# Fitting an antibody to an SCP2 domain

The starting design is an antibody Fv, a pair of heavy and light variable domains, that has no well-defined position on its target, an SCP2 domain-containing protein. All structures and binding effects described here are computed, and none has been measured.

Target sequence: MVKFLSEEWLEQCKRYMHEKLDPEKDLKNVTTSLLGVVEHIPPENSTMNFYLNIDNGKLTDFTVSSGDSYEKEAEFVIMGSYGTFRGILKGETNMTIALLKNRLKLQGNKIKALRLMKPLDGVIASLREVTDEFEE

Starting antibody: VH: EVQLVQSGAEVKKPGSSVKVSCKASGGTFSNLLISWVRQAPGQGLEWMGAIIVVDGSTNYAQKFQGRVTITADESTSTAYMELSSLRSEDTAVYYCARSLEGEIGIVYWGQGTLVTVSS VL: NFMLTQPHSVSESPGKTVTISCTRSSGSFDESDVQWYQQRPGSAPTTVIYEDNKRPSGVPDRFSGSIDSSSNSASLTISGLKTEDEADYYCQSYDISLELSVFGGGTKLTVL

Folding the sequences together gives this model.
Amino acid sequence: MVKFLSEEWLEQCKRYMHEKLDPEKDLKNVTTSLLGVVEHIPPENSTMNFYLNIDNGKLTDFTVSSGDSYEKEAEFVIMGSYGTFRGILKGETNMTIALLKNRLKLQGNKIKALRLMKPLDGVIASLREVTDEFEE
Amino acid sequence: EVQLVQSGAEVKKPGSSVKVSCKASGGTFSNLLISWVRQAPGQGLEWMGAIIVVDGSTNYAQKFQGRVTITADESTSTAYMELSSLRSEDTAVYYCARSLEGEIGIVYWGQGTLVTVSS
Amino acid sequence: NFMLTQPHSVSESPGKTVTISCTRSSGSFDESDVQWYQQRPGSAPTTVIYEDNKRPSGVPDRFSGSIDSSSNSASLTISGLKTEDEADYYCQSYDISLELSVFGGGTKLTVL
């Protein structure tokens, strides 16, 4: 019902993060930004991106857009196939392992990124609870 | 050219402290993970701890917790390992080692610093 | 915490192939990687394999690394053995949190 990268998915993720995640306890008052580039999306082999910004543990921006032109600057840019992101959301792997094994390309400091992924593992697992459907 | 150049050999008395330096060249120092590893005579390699230079965060092996302090000085591209309350069992060659820039695994090694603890 | 277990020694003849094992007690090699170091007597260690199977510049391609996920083990394979390959070999891995790094006990390779 809630399809990955859809407008409904985006709205449910925002609501979940506002309602369920404590800025200090769950997100450790982190300040960061992430641009995710999702390539090879079925059926049209399209590209979409998502951007999030967290300021002292508070989600201040979370958007999804199409195409491969990016106007936003982020501390970290991760790039990979739709299948890789789907695998992360289905619990078949995690983002930390995907970065370590180069299944996601990273722009940004890899050492810093890997350290930040541990506090955010719970967030990614929570997004799994929201996401019901993927493109096939 | 990547190099790790360590300070010279030291002879110390039990109960004292030693501070070994490790000057890194080649690449951007702040992007490194610097590890400290020791090797007692006739023994294997033993991890002591590491520092992530960009934010100064450290992790220490439980065996050395409370006795080891690892620091980095970005202005000189130098890491330091200080081991306190020395005992004769701390006689070893102490190595610094580093990752590739922006990576984790140890790839380059310093030449080693012999620390001898004797009365 | 985890341990890395290596055989104490291995031996093989010049020109042959040897494999040195490294078994991880807990946590998966799939959640981290493995490095391999060569240490000749009286010398500092040098890296022969990093990130499971990559060779630093200058390391000959007769050195190779692999992971077996089912047994949670890593292997260093040296083909075309030469007498200068006689050394101690250490595997190393870390916890993905970077809170812990561990060396194997080392394997003495003798080239007979």
């Amino acid at each position: 019902m809630v399809k990955f990268l859809s407008e409904e998915w985006l709205e449910q993720c925002k609501r979940y993060m506002h309602e369920k995640l404590d800025p200090e306890k769950d997100l450790k008052n982190v300040t960061t930004s992430l641009l995710g580039v999702v390539e090879h999306i079925p059926p049209e082999n399209s590209t979409m991106n998502f951007y999030l910004n967290i300021d002292n543990g508070k989600l201040t921006d979370f958007t999804v857009s199409s195409g491969d032109s990016y106007e936003k600057e982020a501390e970290f840019v991760i790039m990979g196939s739709y299948g890789t992101f789907r695998g992360i959301l289905k619990g078949e792997t995690n983002m930390t392992i995907a970065l370590l094994k180069n299944r996601l390309k990273l722009q940004g400091n890899k050492i810093k990124a890997l350290r930040l992924m541990k506090p955010l593992d719970g967030v990614i697992a929570s997004l799994r609870e929201v996401t019901d459907e993927f493109e096939e | 050219e990547v190099q790790l150049v360590q300070s010279g050999a030291e002879v110390k008395k039990p109960g004292s402290s030693v501070k070994v330096s490790c000057k890194a060249s080649g690449g951007t120092f702040s992007n490194l993970l610097i590890s400290w590893v020791r090797q007692a005579p006739g023994q294997g390699l033993e991890w002591m701890g590491a520092i992530i230079v960009v934010d100064g965060s450290t992790n220490y092996a439980q065996k050395f917790q409370g006795r080891v302090t690892i620091t980095a000085d970005e202005s000189t591209s130098t890491a330091y390992m200080e081991l306190s309350s020395l005992r004769s069992e701390d006689t070893a060659v102490y190595y610094c080692a580093r990752s590739l820039e922006g990576e984790i695994g140890i790839v380059y090694w310093g030449q080693g610093t012999l620390v001898t603890v004797s009365s | 915490n985890f341990m890395l277990t290596q055989p104490h020694s291995v031996s093989e003849s010049p020109g042959k192939t040897v494999t040195i094992s490294c078994t991880r007690s807990s946590g998966s090699f799939d959640e981290s990687d493995v490095q391999w170091y060569q240490q000749r007597p009286g010398s500092a260690p040098t890296t022969v394999i990093y990130e499971d199977n990559k060779r630093p510049s200058g390391v000959p391609d007769r050195f190779s690394g692999s992971i077996d996920s089912s047994s949670n083990s890593a292997s260093l394979t040296i083909s075309g053995l030469k007498t200068e390959d006689e050394a101690d070999y250490y595997c190393q891995s870390y916890d993905i949190s970077l809170e812990l790094s561990v060396f194997g006990g080392g394997t003495k390779l003798t080239v007979l």

Antibody residues carry the prefix H: or L: for the heavy or light chain, and target residues have no prefix. Numbering runs sequentially along each chain rather than following an antibody scheme.

## CDR-L2 and the heavy-chain loops

The first variant, L:D52->W in CDR-L2, is predicted to weaken binding. It trades a small acidic side chain for a large aromatic one. Neither version settles into a reliable pose, so contacts cannot explain the difference.

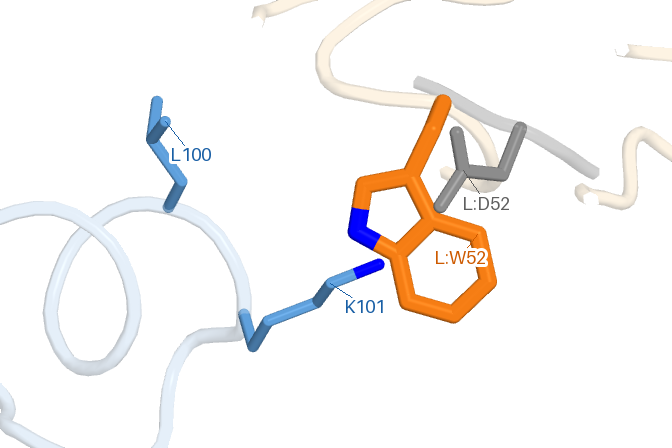
L:D52->W near target L100 and K101, with the old side chain in gray, the new one in orange and target residues in blue. Only one of the repeated predictions is pictured each time, with dashes for its possible hydrogen bonds; the text goes by what most predictions agree on, which may be fewer bonds.

In CDR-H3, H:G102->Y is predicted to diminish binding relative to the start. Tyrosine adds bulk and restricts the backbone more than glycine does, but the antibody's placement remains uncertain, as does the cause.

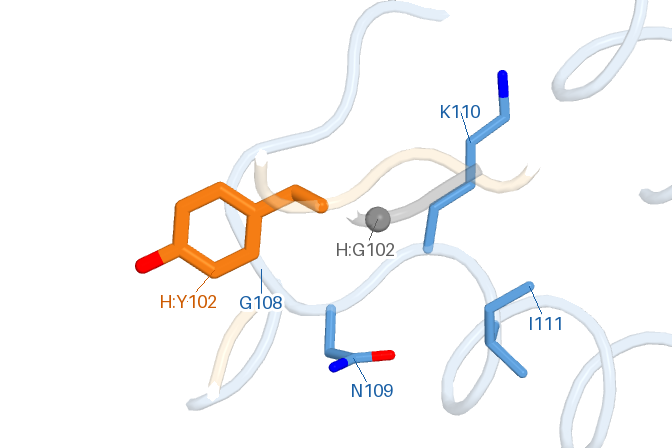
H:G102->Y beside target G108, N109, K110 and I111.

Combining H:L33->R in CDR-H1 with H:G102->E is predicted to strengthen binding, and this variant becomes the current lead. A defined pose now emerges. H:R33 rests against target I111, a reminder that arginine has a hydrocarbon stem as well as a charged tip. H:E102 lies along G108 and N109, hydrogen bonds to the G108 backbone and makes a backbone-to-backbone hydrogen bond with K110. Because the substitutions arrive together, neither can take sole credit.

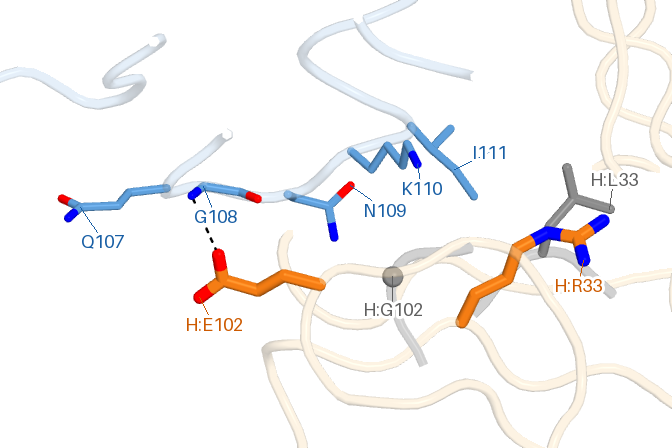
H:L33->R and H:G102->E with the target stretch from Q107 to I111.

## CDR-L1, CDR-H3 and CDR-H1

L:F29->E in CDR-L1 is predicted to destabilize the complex severely. In the current lead, L:F29 hydrogen bonds to target K101 through its backbone, whereas the variant has no dependable pose. Glutamate offers the same backbone atoms, so the likely loss is the ring, which may hold the loop in shape.

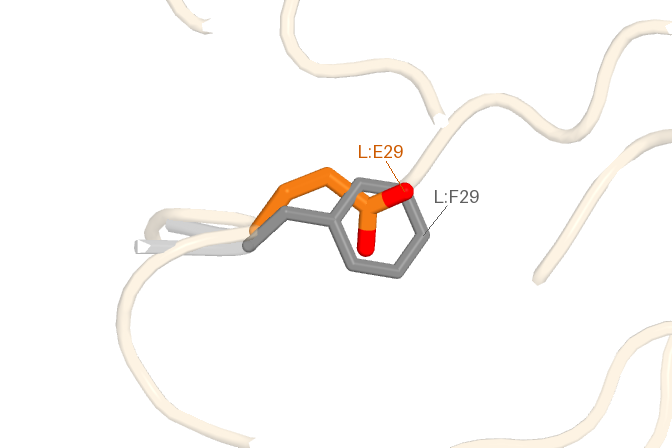
L:F29->E laid onto the earlier design's pose, with no target residue near enough to draw.

Back in CDR-H3, H:E102->N is predicted to boost binding and is carried forward. Asparagine hydrogen bonds to the backbone of both G108 and K110 and stays against N109, although elsewhere L:Y94 loses contact with I111. A short, neutral amide can both donate and accept hydrogen bonds, which may suit exposed backbone better than glutamate, glycine or tyrosine does.

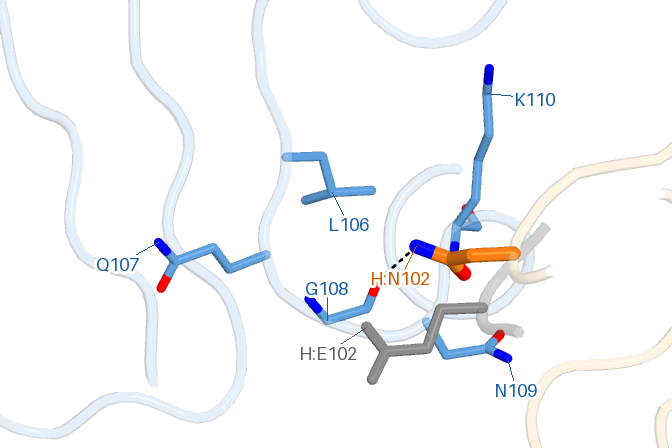
H:E102->N alongside target residues L106 through K110.

Together, H:R33->F and H:N102->E are predicted to weaken binding sharply. The pose that placed H:R33 on I111 and H:N102 along the target backbone gives way to an uncertain one. The earlier lead with H:E102 has a defined pose and differs from this variant only at heavy position 33, which implicates the phenylalanine. A rigid ring may fit poorly where flexible arginine lies.

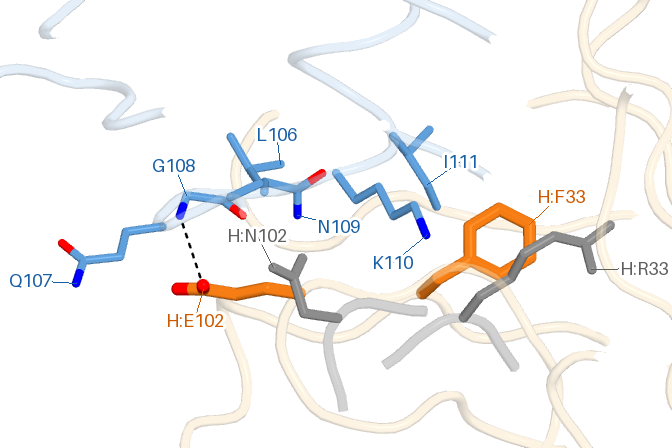
H:R33->F and H:N102->E with target residues L106 through I111.

Another pair, H:R33->D with L:S32->D, is predicted to diminish binding greatly. The original residues touch I111 and make a backbone hydrogen bond to K101, respectively, but the variant cannot be placed reliably. Short, charged aspartate is plausibly a poor partner for isoleucine, though either substitution could be responsible.

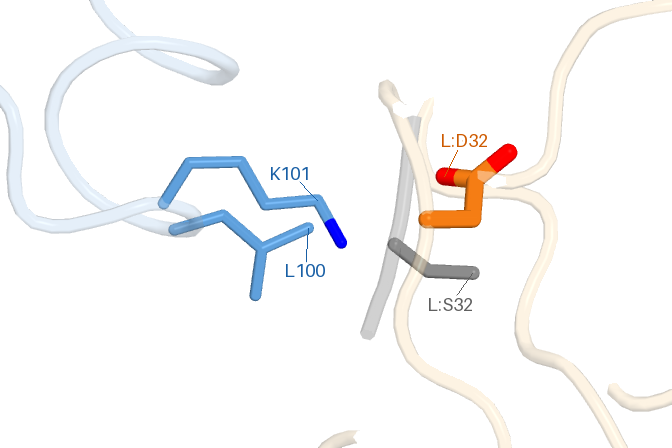
L:S32->D near target L100 and K101.

## CDR-H2 and the first loop of each chain

The conservative substitution H:I52->L in CDR-H2 is predicted to stabilize the complex, and it joins the current lead. Both isomers sit against target I111, and the new contact appears elsewhere, between L:I96 in CDR-L3 and target L114. Moving the side chain's branch point may let the antibody settle more snugly against this helix.

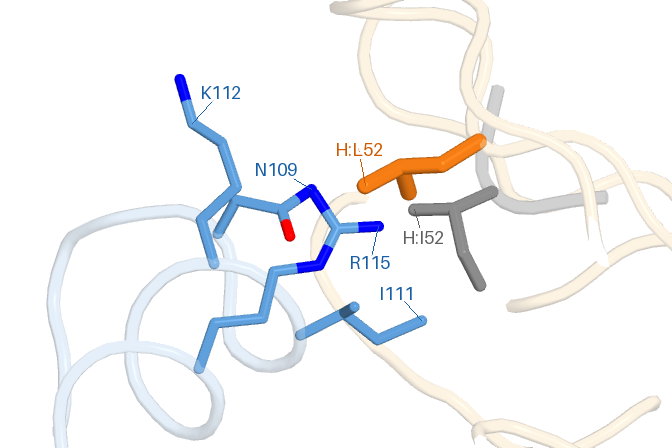
H:I52->L among target N109, I111, K112 and R115.

In CDR-L1, L:D30->Y plus L:S32->R is predicted to weaken binding. Tyrosine leans on L100 where aspartate only grazed I97 and K101, but arginine brings a positive charge close to target K110. The surrounding contacts also shift: L:E31 leaves I97 to touch K101 and form a backbone hydrogen bond with L100. Meanwhile K101 loses its hydrogen bonds to the backbone at light positions 29 and 32, along with its salt bridge to L:D52. Repulsion and the disrupted lysine network probably outweigh the new packing.

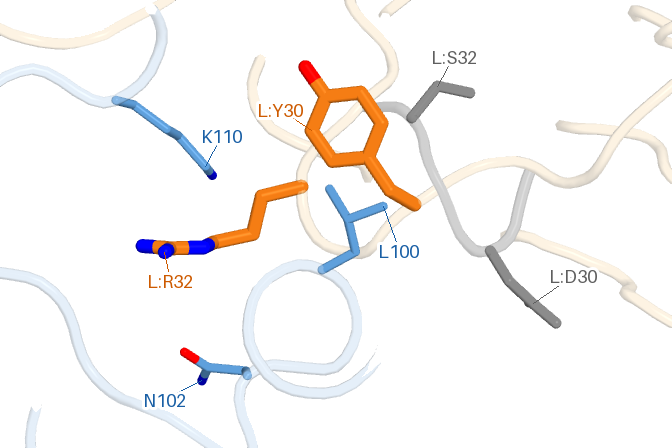
L:D30->Y and L:S32->R near target L100, N102 and K110, with the old binder laid onto the new pose.

The variant carrying H:R33->L and H:L52->D is predicted to destabilize the complex substantially. H:L33 still touches I111, while H:D52 gives up that residue for a salt bridge with R115. Elsewhere, L:E51 gains a salt bridge to K110 and L:E99 stops packing against R115. The added charge pairs may be poor compensation for uncovering hydrophobic I111, although the effect of removing the arginine cannot be separated out.

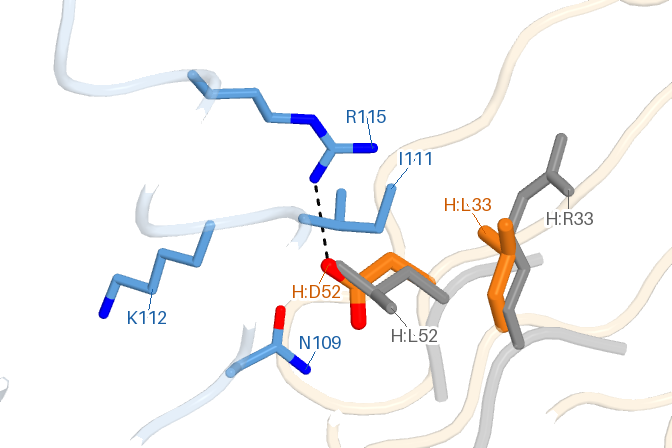
H:R33->L and H:L52->D with target N109, I111, K112 and R115.

With H:L32->F in CDR-H1, predicted binding is essentially unchanged, and the current lead stays. Neither side chain makes lasting contact with the target, which probably explains why the swap matters so little.

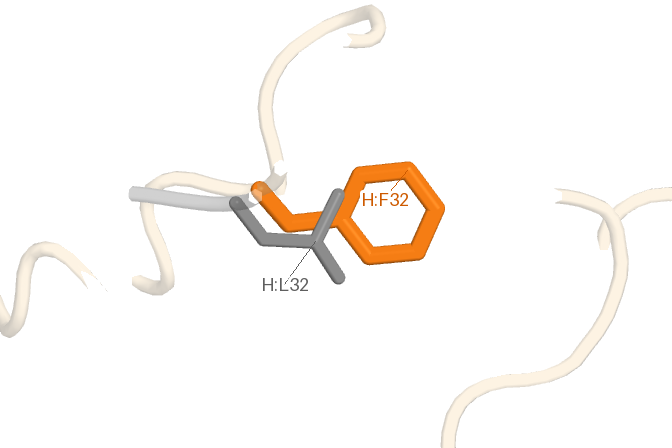
H:L32->F, with no target residue within drawing distance.

## Side chains facing the target's helices

Pairing H:I104->W in CDR-H3 with L:E31->M is predicted to diminish binding markedly. H:I104 lies against K110 and I111, whereas tryptophan keeps I111, leaves K110 and reaches L100 and L114. Methionine retains the glutamate's contact with I97 and adds T96. These broader contacts do not explain the decline. Crowding by the indole and the loss of an acid near a basic surface are both possible causes.

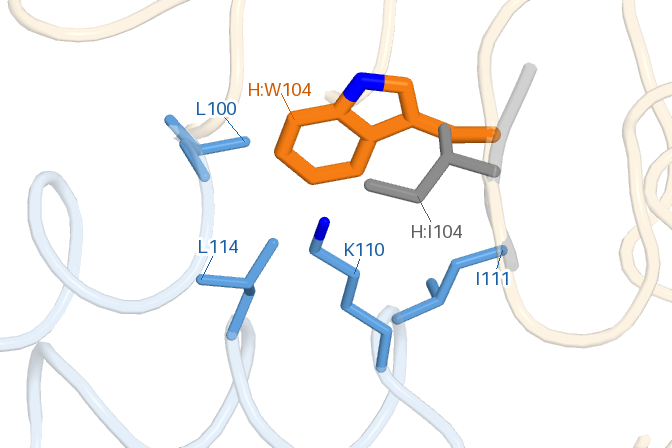
H:I104->W amid target L100, K110, I111 and L114.

On its own, H:L52->F is predicted to weaken binding greatly. Leucine nestles against I111, but with phenylalanine the antibody no longer has a clear placement. Taken with the isoleucine and aspartate variants, this suggests a site that needs a particular aliphatic shape, where hydrophobicity alone is not enough.

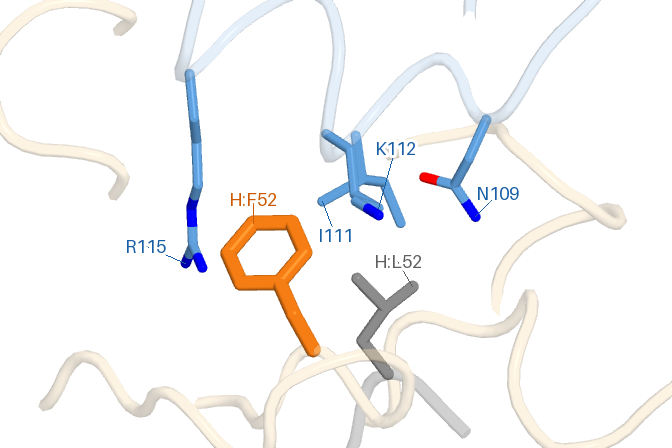
H:L52->F near target N109, I111, K112 and R115.

L:D33->S in CDR-L1 is predicted to leave binding about the same and is not kept. Aspartate only brushes L100 and K101, and serine brushes just L100. The contact between L:I96 and L114 also disappears at no evident cost, which cautions against treating it as the whole explanation for the earlier gain from H:L52.

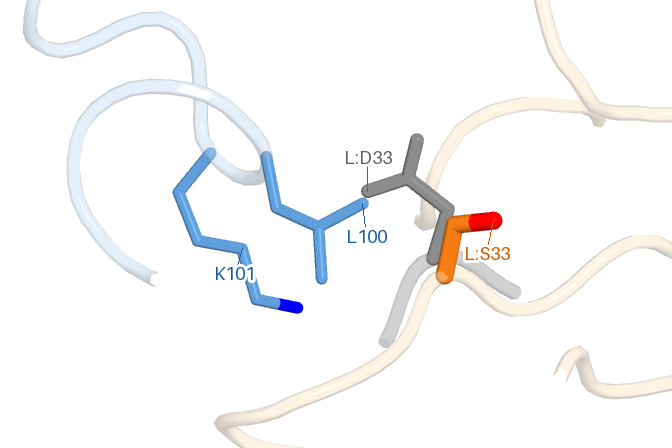
L:D33->S beside target L100 and K101.

L:F29->Y makes no appreciable difference to the predicted stability of the complex, so the current lead stands. The backbone hydrogen bond to K101 survives, while L:D30 gains contact with I97 and L:E31 hydrogen bonds to N94. Tolerance of tyrosine but not glutamate fits the idea that an aromatic ring supports this loop.

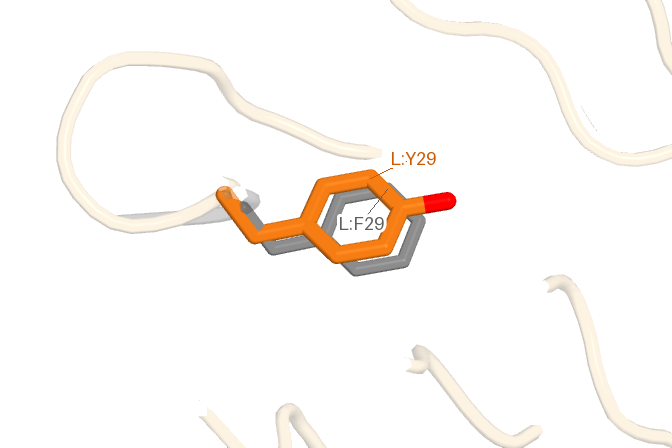
L:F29->Y, with no target residue close enough to show.

## The interface as a whole

The best design carries H:L33->R, H:I52->L and H:G102->N. It is predicted to bind far more strongly than the start, and its interface is modelled with confidence.

Final antibody: VH: EVQLVQSGAEVKKPGSSVKVSCKASGGTFSNLRISWVRQAPGQGLEWMGAILVVDGSTNYAQKFQGRVTITADESTSTAYMELSSLRSEDTAVYYCARSLENEIGIVYWGQGTLVTVSS VL: NFMLTQPHSVSESPGKTVTISCTRSSGSFDESDVQWYQQRPGSAPTTVIYEDNKRPSGVPDRFSGSIDSSSNSASLTISGLKTEDEADYYCQSYDISLELSVFGGGTKLTVL

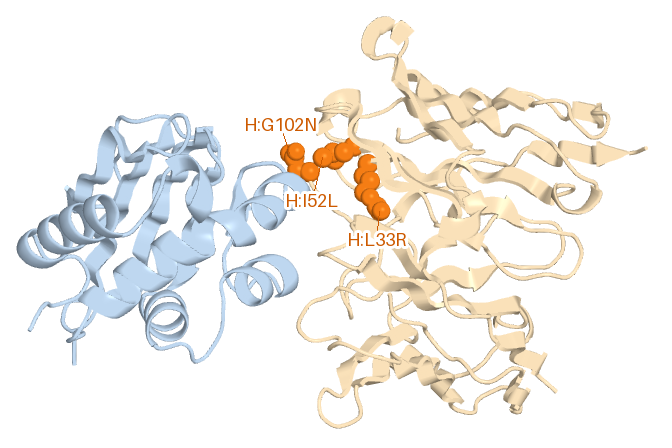
The final complex, with the target in pale blue, the binder in pale orange and side chains that differ from the start as orange spheres.

The predictions favor a binder that surrounds target I111 with nonaromatic hydrocarbon, supplied here by H:L52, H:I104 and probably the stem of H:R33, with L:I96 against nearby L114. At heavy position 102 they favor a small, neutral amide. In the final model, H:N102 lies along G108 and N109 and shares a backbone hydrogen bond with K110.

Around that center, acidic side chains meet the target's basic ones. H:D55 and L:E99 pair with R115, which also hydrogen bonds to H:S57, while H:E103 pairs with K110 and L:D52 with K101. L:E51 hydrogen bonds to target N102, and L:E31 rests on I97. The backbones of L:F29 and L:S32 also hold K101, an arrangement that appears to need an aromatic residue at light position 29.

The predictions disfavor phenylalanine at heavy positions 33 and 52, tyrosine at heavy 102, tryptophan at light 52 and glutamate at light 29. Less directly, the paired substitutions warn against aspartate or tryptophan next to I111 and against positive charge near K110. On this surface, extra contacts alone do not improve predicted binding, and the favored design preserves both the fit around I111 and the polar network around K101.